# Side-chain replacements in a nanobody modelled against RecU

A binding site that mixes nonpolar and charged groups poses a chemical problem: water must be displaced from the former without leaving the latter buried and unpaired. The site considered here, formed by helices, strands and loops, was of this kind. It belonged to RecU from Staphylococcaceae, an enzyme that cleaves Holliday junctions, and the binder was a 120-residue nanobody (VHH). All structures and outcomes below came from computation, and no affinity was measured.

Target sequence: MNRKQANRGKWFETVIGNINRVYKQKNIAIIDKVATPISYNTRTGKARYQEKSTVDFVGCNNKGKYIAFDTKEVKIKNLPLKNVSDHQVKYLNDTKRMGAEAFLLVLFRYNDTCFKLDIDQFNDFKKQHERKSIPYEWFNENAELVRSGNGVIFDYLTDVDHIEN

Starting nanobody: QVQLQESGGGLVQAGGSLRLSCAASGSTSSIYTMGWYRQAPGKEREQVAGIFSNGFTDYADSVKGRFTISRDNDTVYLQMNSLKPEDTAVYYCAALAMASGRRGGPKRYWGQGTQVTVSS

In silico complex, binder last:
Amino acid sequence: MNRKQANRGKWFETVIGNINRVYKQKNIAIIDKVATPISYNTRTGKARYQEKSTVDFVGCNNKGKYIAFDTKEVKIKNLPLKNVSDHQVKYLNDTKRMGAEAFLLVLFRYNDTCFKLDIDQFNDFKKQHERKSIPYEWFNENAELVRSGNGVIFDYLTDVDHIEN
Amino acid sequence: QVQLQESGGGLVQAGGSLRLSCAASGSTSSIYTMGWYRQAPGKEREQVAGIFSNGFTDYADSVKGRFTISRDNDTVYLQMNSLKPEDTAVYYCAALAMASGRRGGPKRYWGQGTQVTVSS
């Protein structure tokens, strides 16, 4: 397991980290968490986290496909668009253009339901709606529900060579 | 298909300790995490502590260093030390389980809750 960050509401990233360990053990995928850069202000002696230029998780599945995604955990019944930063969208768009599987994993904590939202679907929502958030009902009707499988509770990589007997 | 039974709640003075227990029965092999939530009057239910099937634990910041979650087979414990009046709440055991058929969505199960009251 990668080190725990001290941030509140990171339970979902911890669950995904555990799932990624199972994926590696079962030869389904190698998915790594991208470290958050730290800057140090030599004038004040203070350290702070810098904004990433990528997303939280990247790797490769057992079909050789590049995988890139960010995790979002929300306690309310919608995903605010501002929770997905411009640099995350840019990275996901760029990798999708190169043929990657690029998406968001969105966990709604009130019922522990996880959706896989392709970056193209995210972009289409932004273009087609004058809303500042994506409601849960839209996810339920349009996004892929992430189900249990392969010994993990959120089996988010389904386009892989099946190894489990 | 999972049943959860809590015990161990009660009244305790500030600075004291309590140990909560939660016994799981039924289809317990499908449980991925177990944990504790609490709800104080007029507040939303909040996560307190959780334990994964591989033993990894997680805690709310408000209880770190004072509460310890542990597991023995299908029974999960919450050791609560240095209790404060702010810890007064109904404590619920919860389990998050994989659905039958391995491709279903997760299911959450709740216990009935046990009252913890910390007097000053």

Residues were numbered sequentially along each chain, not by an antibody scheme. Each variant carried one or more replacements in the nanobody's complementarity-determining regions (CDRs) and was compared with the baseline, the best design up to that point. The starting nanobody, the first baseline, could not be placed reliably on the target.

## Side chains across the CDRs

With Y32L in CDR1, the binder was predicted to bind the target less tightly. Leucine kept a nonpolar side chain but gave up the ring and hydroxyl. Neither design had a dependable orientation, so no contact could explain the decline.

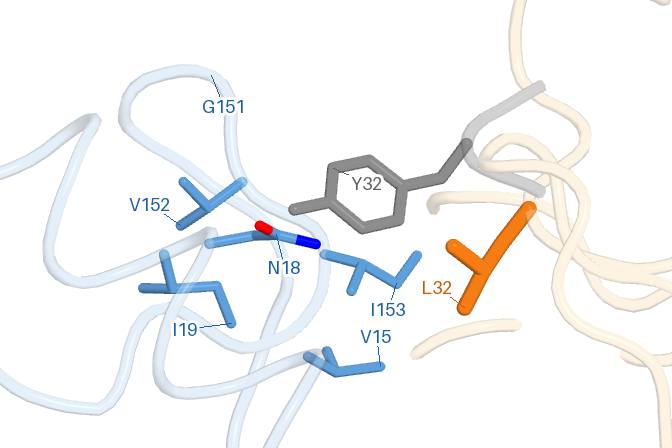
Y32L near target V15, I19 and I153, with the old side chain in gray, the new one in orange and target residues in blue. Throughout, dashed lines are the polar contacts of just the one model drawn; some don't hold up in repeat predictions, and the text doesn't count them.

The variant combining Y32R in CDR1 with A97P and R102I in CDR3 performed worse than the baseline in the prediction. It added a charge to one loop, removed one from another and constrained the CDR3 backbone. Its placement stayed uncertain, and the effects could not be separated.

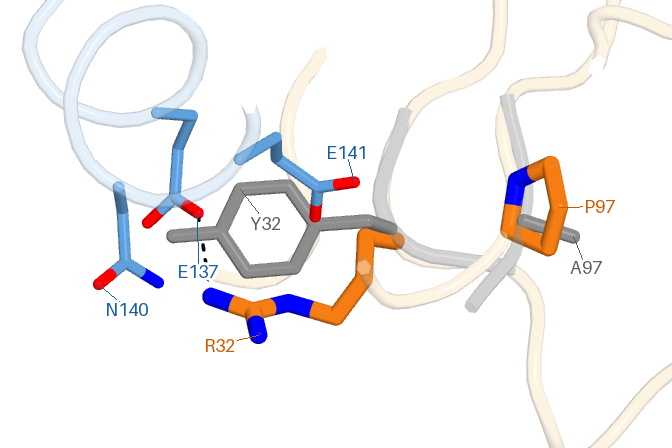
Y32R and A97P with target E137, N140 and E141, the old binder superimposed on the new pose.

With F56R in CDR2, predicted binding weakened. A hydrophobic ring became a flexible cation, but the model again offered no trustworthy interface from which to read a cause.

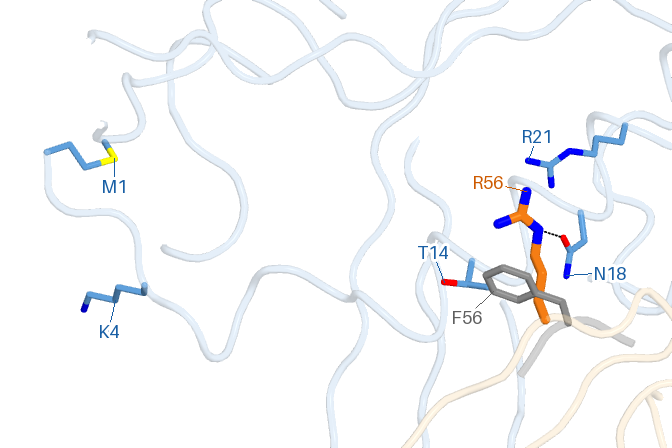
F56R with target T14, N18 and R21.

With Y32V, the binder was expected to bind less tightly. No contacts could be assigned, although valine, like leucine, was a smaller aliphatic substitute for the ring.

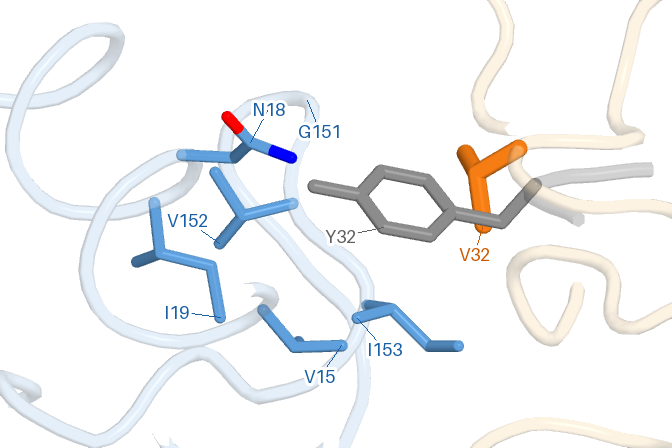
Y32V with target V15, I19 and I153.

The Y32F variant was computed to perform on par with the baseline and was not retained. The binding mode was still unresolved. Because phenylalanine was tolerated where leucine and valine were not, the ring plausibly mattered more than the hydroxyl.

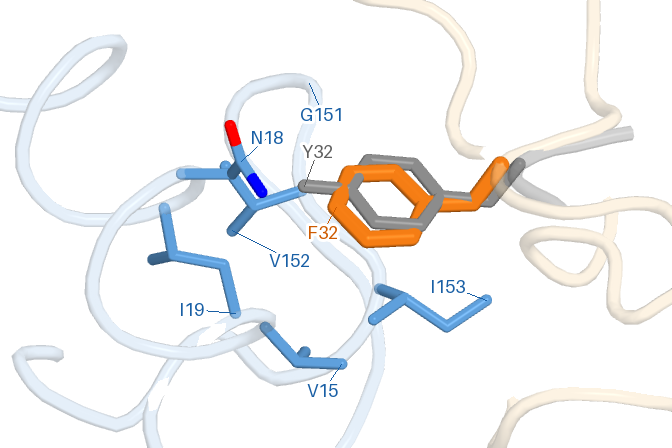
Y32F with target N18, I19, V152 and I153.

With Y32L in CDR1 and F56W and T57E in CDR2, modelled binding weakened. The larger ring and new negative charge came with no settled pose. Y32L had been unfavorable alone, so the result said little about either CDR2 replacement.

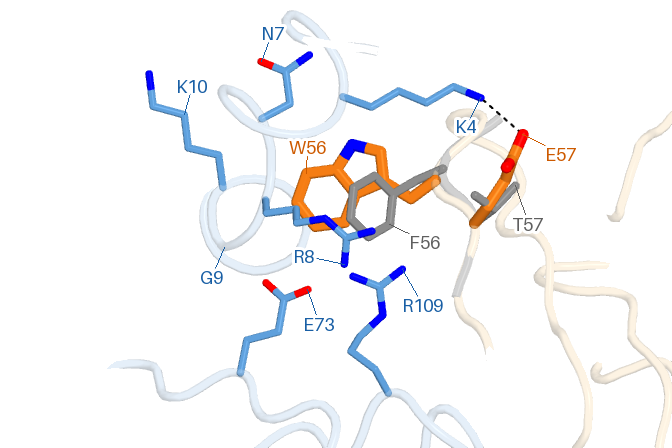
F56W and T57E with target K4, N7, R8 and K10, the old binder superimposed on the new pose.

## Charged positions in CDR3 and CDR2

With R108Q in CDR3, the binder was predicted to bind less tightly. Glutamine could still form hydrogen bonds but not a salt bridge. Whether that mattered was unclear, as neither model located the binder reliably.

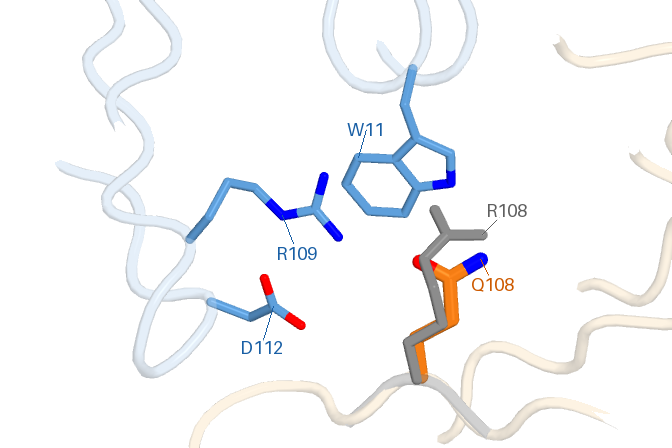
R108Q with target W11, R109 and D112, the old binder superimposed on the new pose.

The D58F variant, altered in CDR2, performed far better than the baseline in the prediction. The binder now took a well-defined position, with F58 lying against W11 in a target helix. A carboxylate is costly to strip of water, whereas a phenyl ring can cover an indole with no such penalty, so the new residue probably supplied a hydrophobic anchor. This variant became the baseline.

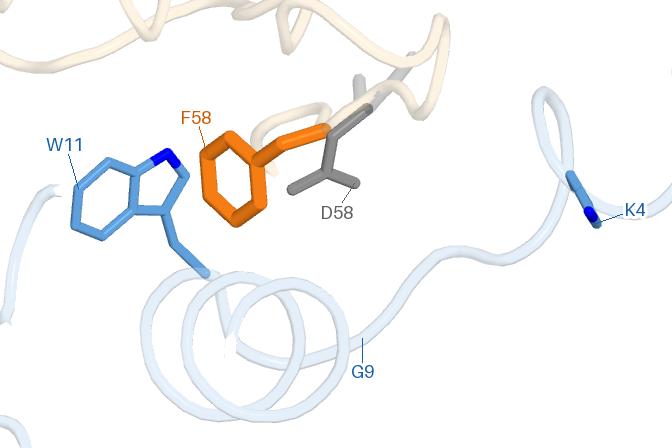
D58F with target K4, G9 and W11.

## CDR1, CDR3 and the target loop around I153

With Y32F in CDR1 and L96F and P106A in CDR3, predicted binding improved. Binder Y32 had rested against target I153, and F32 also reached I19 and V152, a nonpolar group suited to a ring without a hydroxyl. Binder L96 had met target W11, D112 and I153, whereas F96 met only W11. Binder A106 kept the proline's contacts with target I153 and F154 and added a main-chain hydrogen bond to the backbone of D112, consistent with alanine having the amide hydrogen that proline lacks.

The pose also shifted. Binder E44, in the framework, gained a salt bridge to target K75, F58 reached target T14, and F52 exchanged target W11 for N18, while binder Q47 lost its hydrogen bond to target R109. No single replacement could be credited, and all three entered the baseline.

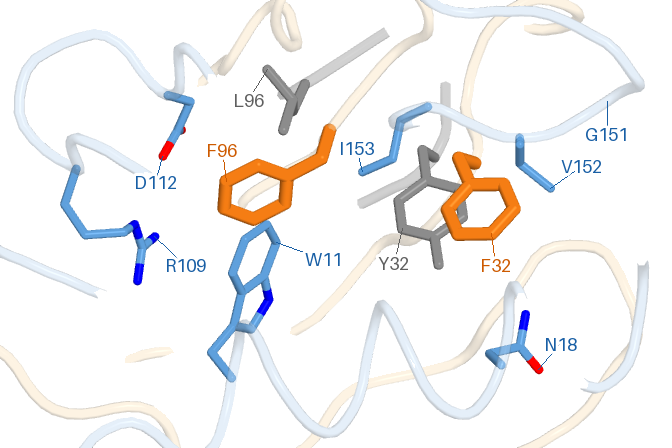
Y32F and L96F with target W11, D112, V152 and I153.

With I31L in CDR1, the binder was expected to bind about as tightly. Neither isomer made a persistent contact with the target, which probably explained the indifference. I31 was kept.

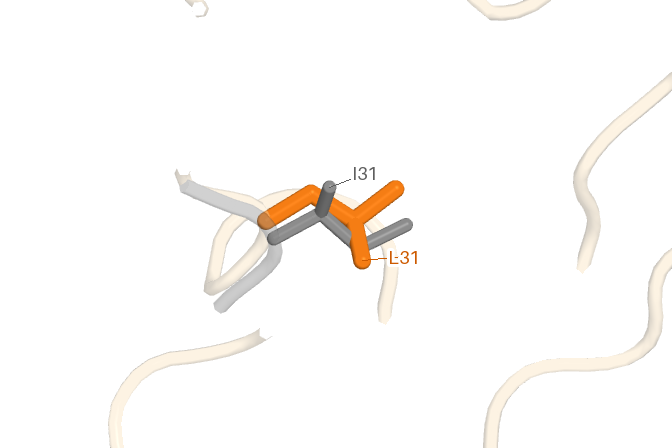
I31L, with no target residue close enough to be drawn.

The F32P variant performed far worse than the baseline in the prediction. Binder F32 had bridged target I19 in the helix and V152 and I153 in the loop, and with proline the complex lost its defined arrangement. Proline could not reach as far and may also have distorted CDR1.

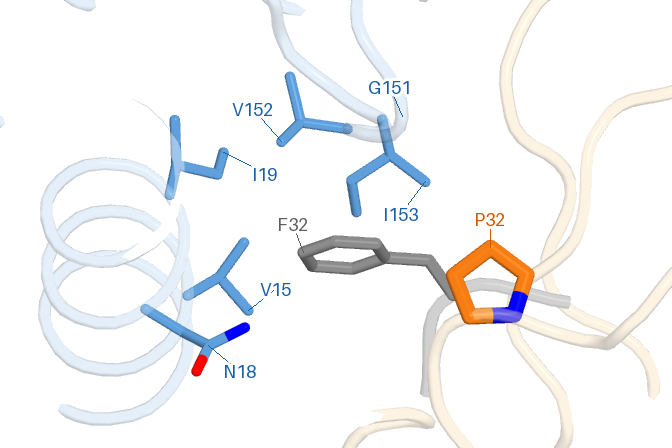
F32P with target I19, V152 and I153, the variant superimposed on the earlier design's pose.

## The helical face and the neighboring loop

With F52W in CDR2, modelled binding weakened sharply. Binder F52 had nestled against T14, V15 and N18 of the target helix, but the tryptophan variant could not be positioned with confidence. The indole may have been too bulky for that space.

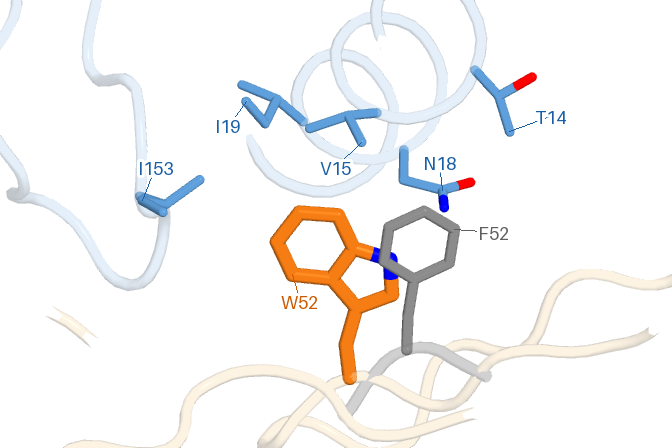
F52W with target T14, V15 and N18.

With F32L in CDR1, F56Q in CDR2 and R102D in CDR3, the binder was predicted to bind much less tightly. In the baseline, F32 covered target I19, V152 and I153, F56 lay against target R21, and the backbone of R102 was hydrogen-bonded to target R147. No dependable pose survived the loss of two rings and a charge reversal, and the responsibility could not be divided.

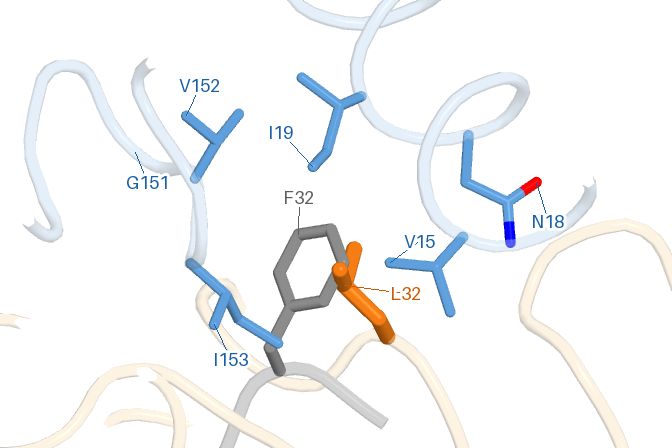
F32L with target I19, V152 and I153.

The variant carrying F52Y and F56L in CDR2 and A99T in CDR3 was computed to perform far worse than the baseline. The replaced residues had contacted the target helix from T14 to R21 and, through the backbone of A99, target S148. The new model was too uncertain to show contacts. An added hydroxyl might have crowded position 52, but the other replacements could equally have been responsible.

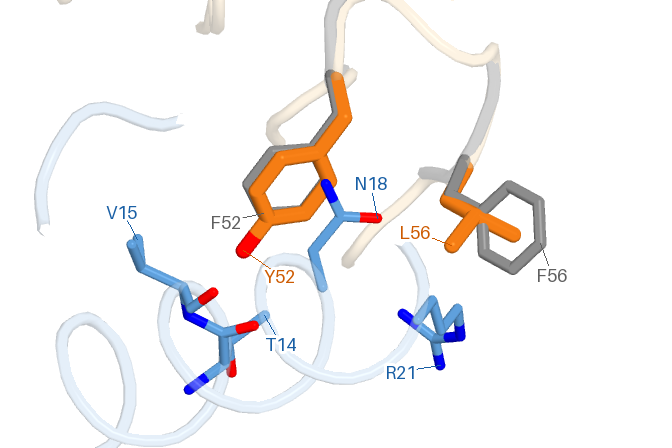
F52Y and F56L with target T14, V15, N18 and R21, the variant superimposed on the earlier design's pose.

With N54D in CDR2 and F96L and A99V in CDR3, predicted binding weakened. Binder D54 preserved the hydrogen bond to target N18, and L96 touched target D112 and I153 as well as W11. Binder V99, however, only grazed target S148, to which the A99 backbone had been hydrogen-bonded.

The binder's G105 backbone switched its hydrogen bond from target V146 to S148, and binder A106 and R108 lost theirs to the backbones of target D112 and R109. The extra leucine contacts apparently did not offset this disturbance of CDR3, whose cause was not isolated. The baseline stood.

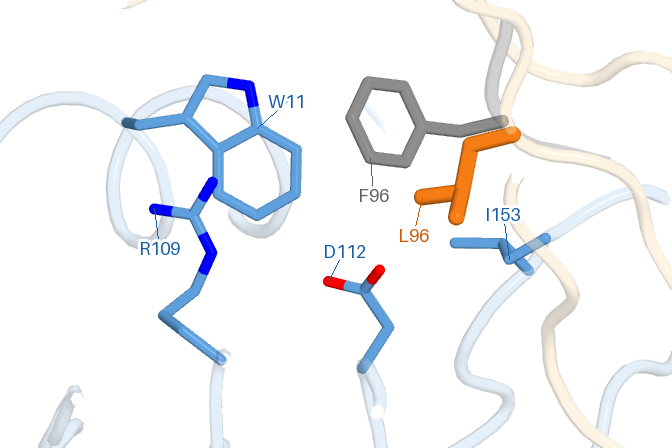
F96L with target W11, R109, D112 and I153.

With T33I in CDR1, the binder was expected to bind much more tightly. Binder T33 had only brushed target W11, whereas I33 fitted against both W11 and V15. Isoleucine kept threonine's branched shape but put a longer hydrocarbon arm in place of the hydroxyl, probably filling a nonpolar gap along the helix. Although binder Q47 lost contact with target W11, the variant became the baseline.

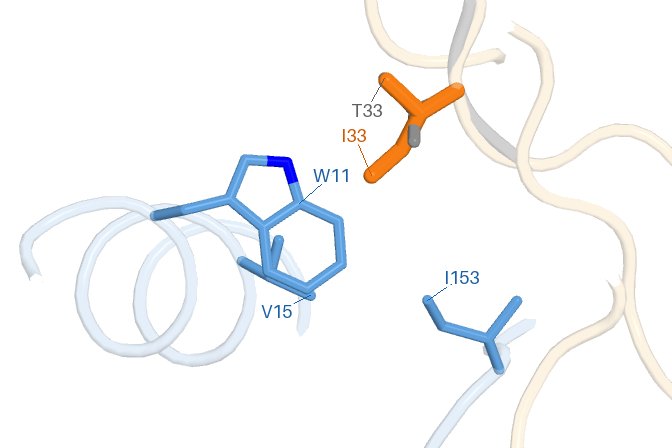
T33I with target W11, V15 and I153.

The F52M variant performed far worse than the baseline in the prediction. Methionine still touched target N18 but lost T14 and V15. New contacts between binder Q47 and target W11, and between binder F96 and target D112, did not compensate. Taken with the tryptophan result, this suggested that position 52 needed the size and flat shape of a phenyl ring, and that hydrophobicity alone was insufficient.

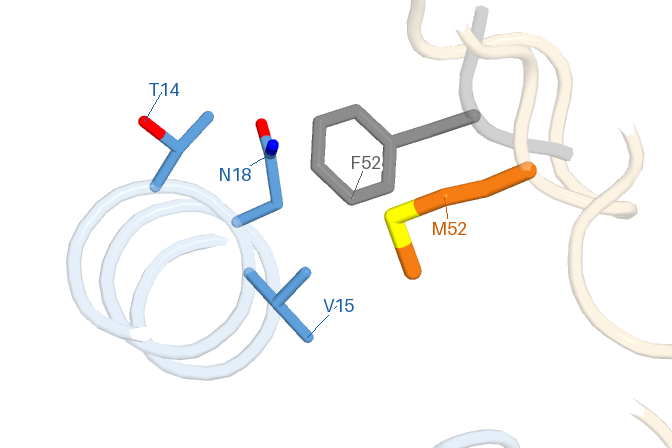
F52M with target T14, V15 and N18.

With F32Y in CDR1, F56G in CDR2 and F96V in CDR3, modelled binding weakened. Binder Y32 gained a hydrogen bond to target N18 and kept V152 and I153, but left I19 and G151. G56 no longer reached target R21, and V96 only skimmed target W11 and I153. Binder M98 also lost target G151 and V152, and the A99 backbone lost its bond to target S148. The new hydrogen bond seemingly did not repay these losses, though no replacement could be singled out. The baseline was unchanged.

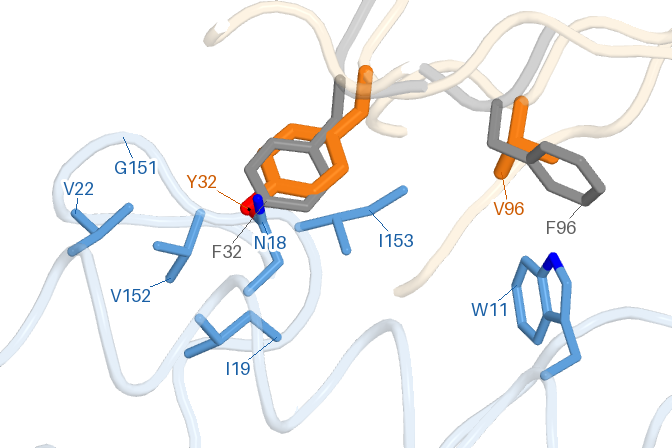
F32Y and F96V with target W11, N18, I19 and I153.

## The assembled interface

The best design overall carried Y32F, T33I, D58F, L96F and P106A. It had a confidently modelled interface and was predicted to bind far better than the starting nanobody.

Final nanobody: QVQLQESGGGLVQAGGSLRLSCAASGSTSSIFIMGWYRQAPGKEREQVAGIFSNGFTFYADSVKGRFTISRDNDTVYLQMNSLKPEDTAVYYCAAFAMASGRRGGAKRYWGQGTQVTVSS

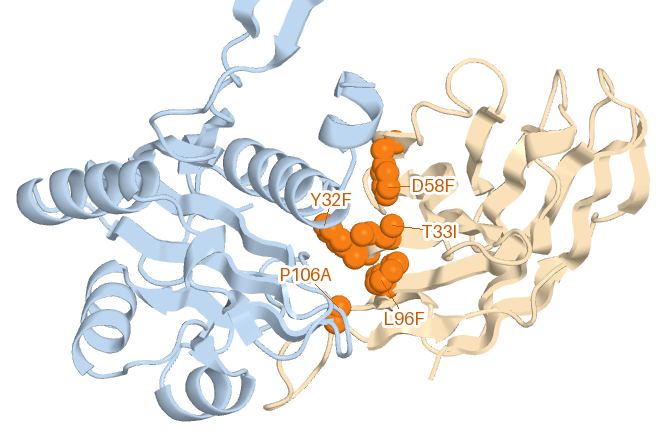
The whole final complex, with the target in pale blue, the binder in pale orange and side chains that differ from the start as orange spheres.

The predictions favored close nonpolar coverage of the target helix. Binder F58, I33 and F96 surrounded target W11, with the strongest evidence for the aromatic ring at 58 and the branched hydrocarbon at 33. Phenylalanine was preferred at binder position 52, against target T14, V15 and N18, and a ring at 32 joined target I19 to the G151–I153 loop, which binder M98 also covered. Binder F56 lay against target R21, and N54 hydrogen-bonded to target N18.

Polar contacts completed the modelled interface. The binder's CDR3 backbone at A99, R102, G105 and A106 bonded to target S148, R147, V146 and D112, respectively. Binder R108 formed a salt bridge with target D112 despite the like charge of nearby R109, and binder E44 paired with target K75. Most of these contacts were not tested individually.

The predictions disfavored proline or aliphatic side chains at binder position 32, tryptophan or methionine at 52, and a return to aspartate at 58 or threonine at 33. More tentatively, they argued against losing the ring at 56 or the charge at 108, or disturbing the backbone hydrogen bonds of CDR3.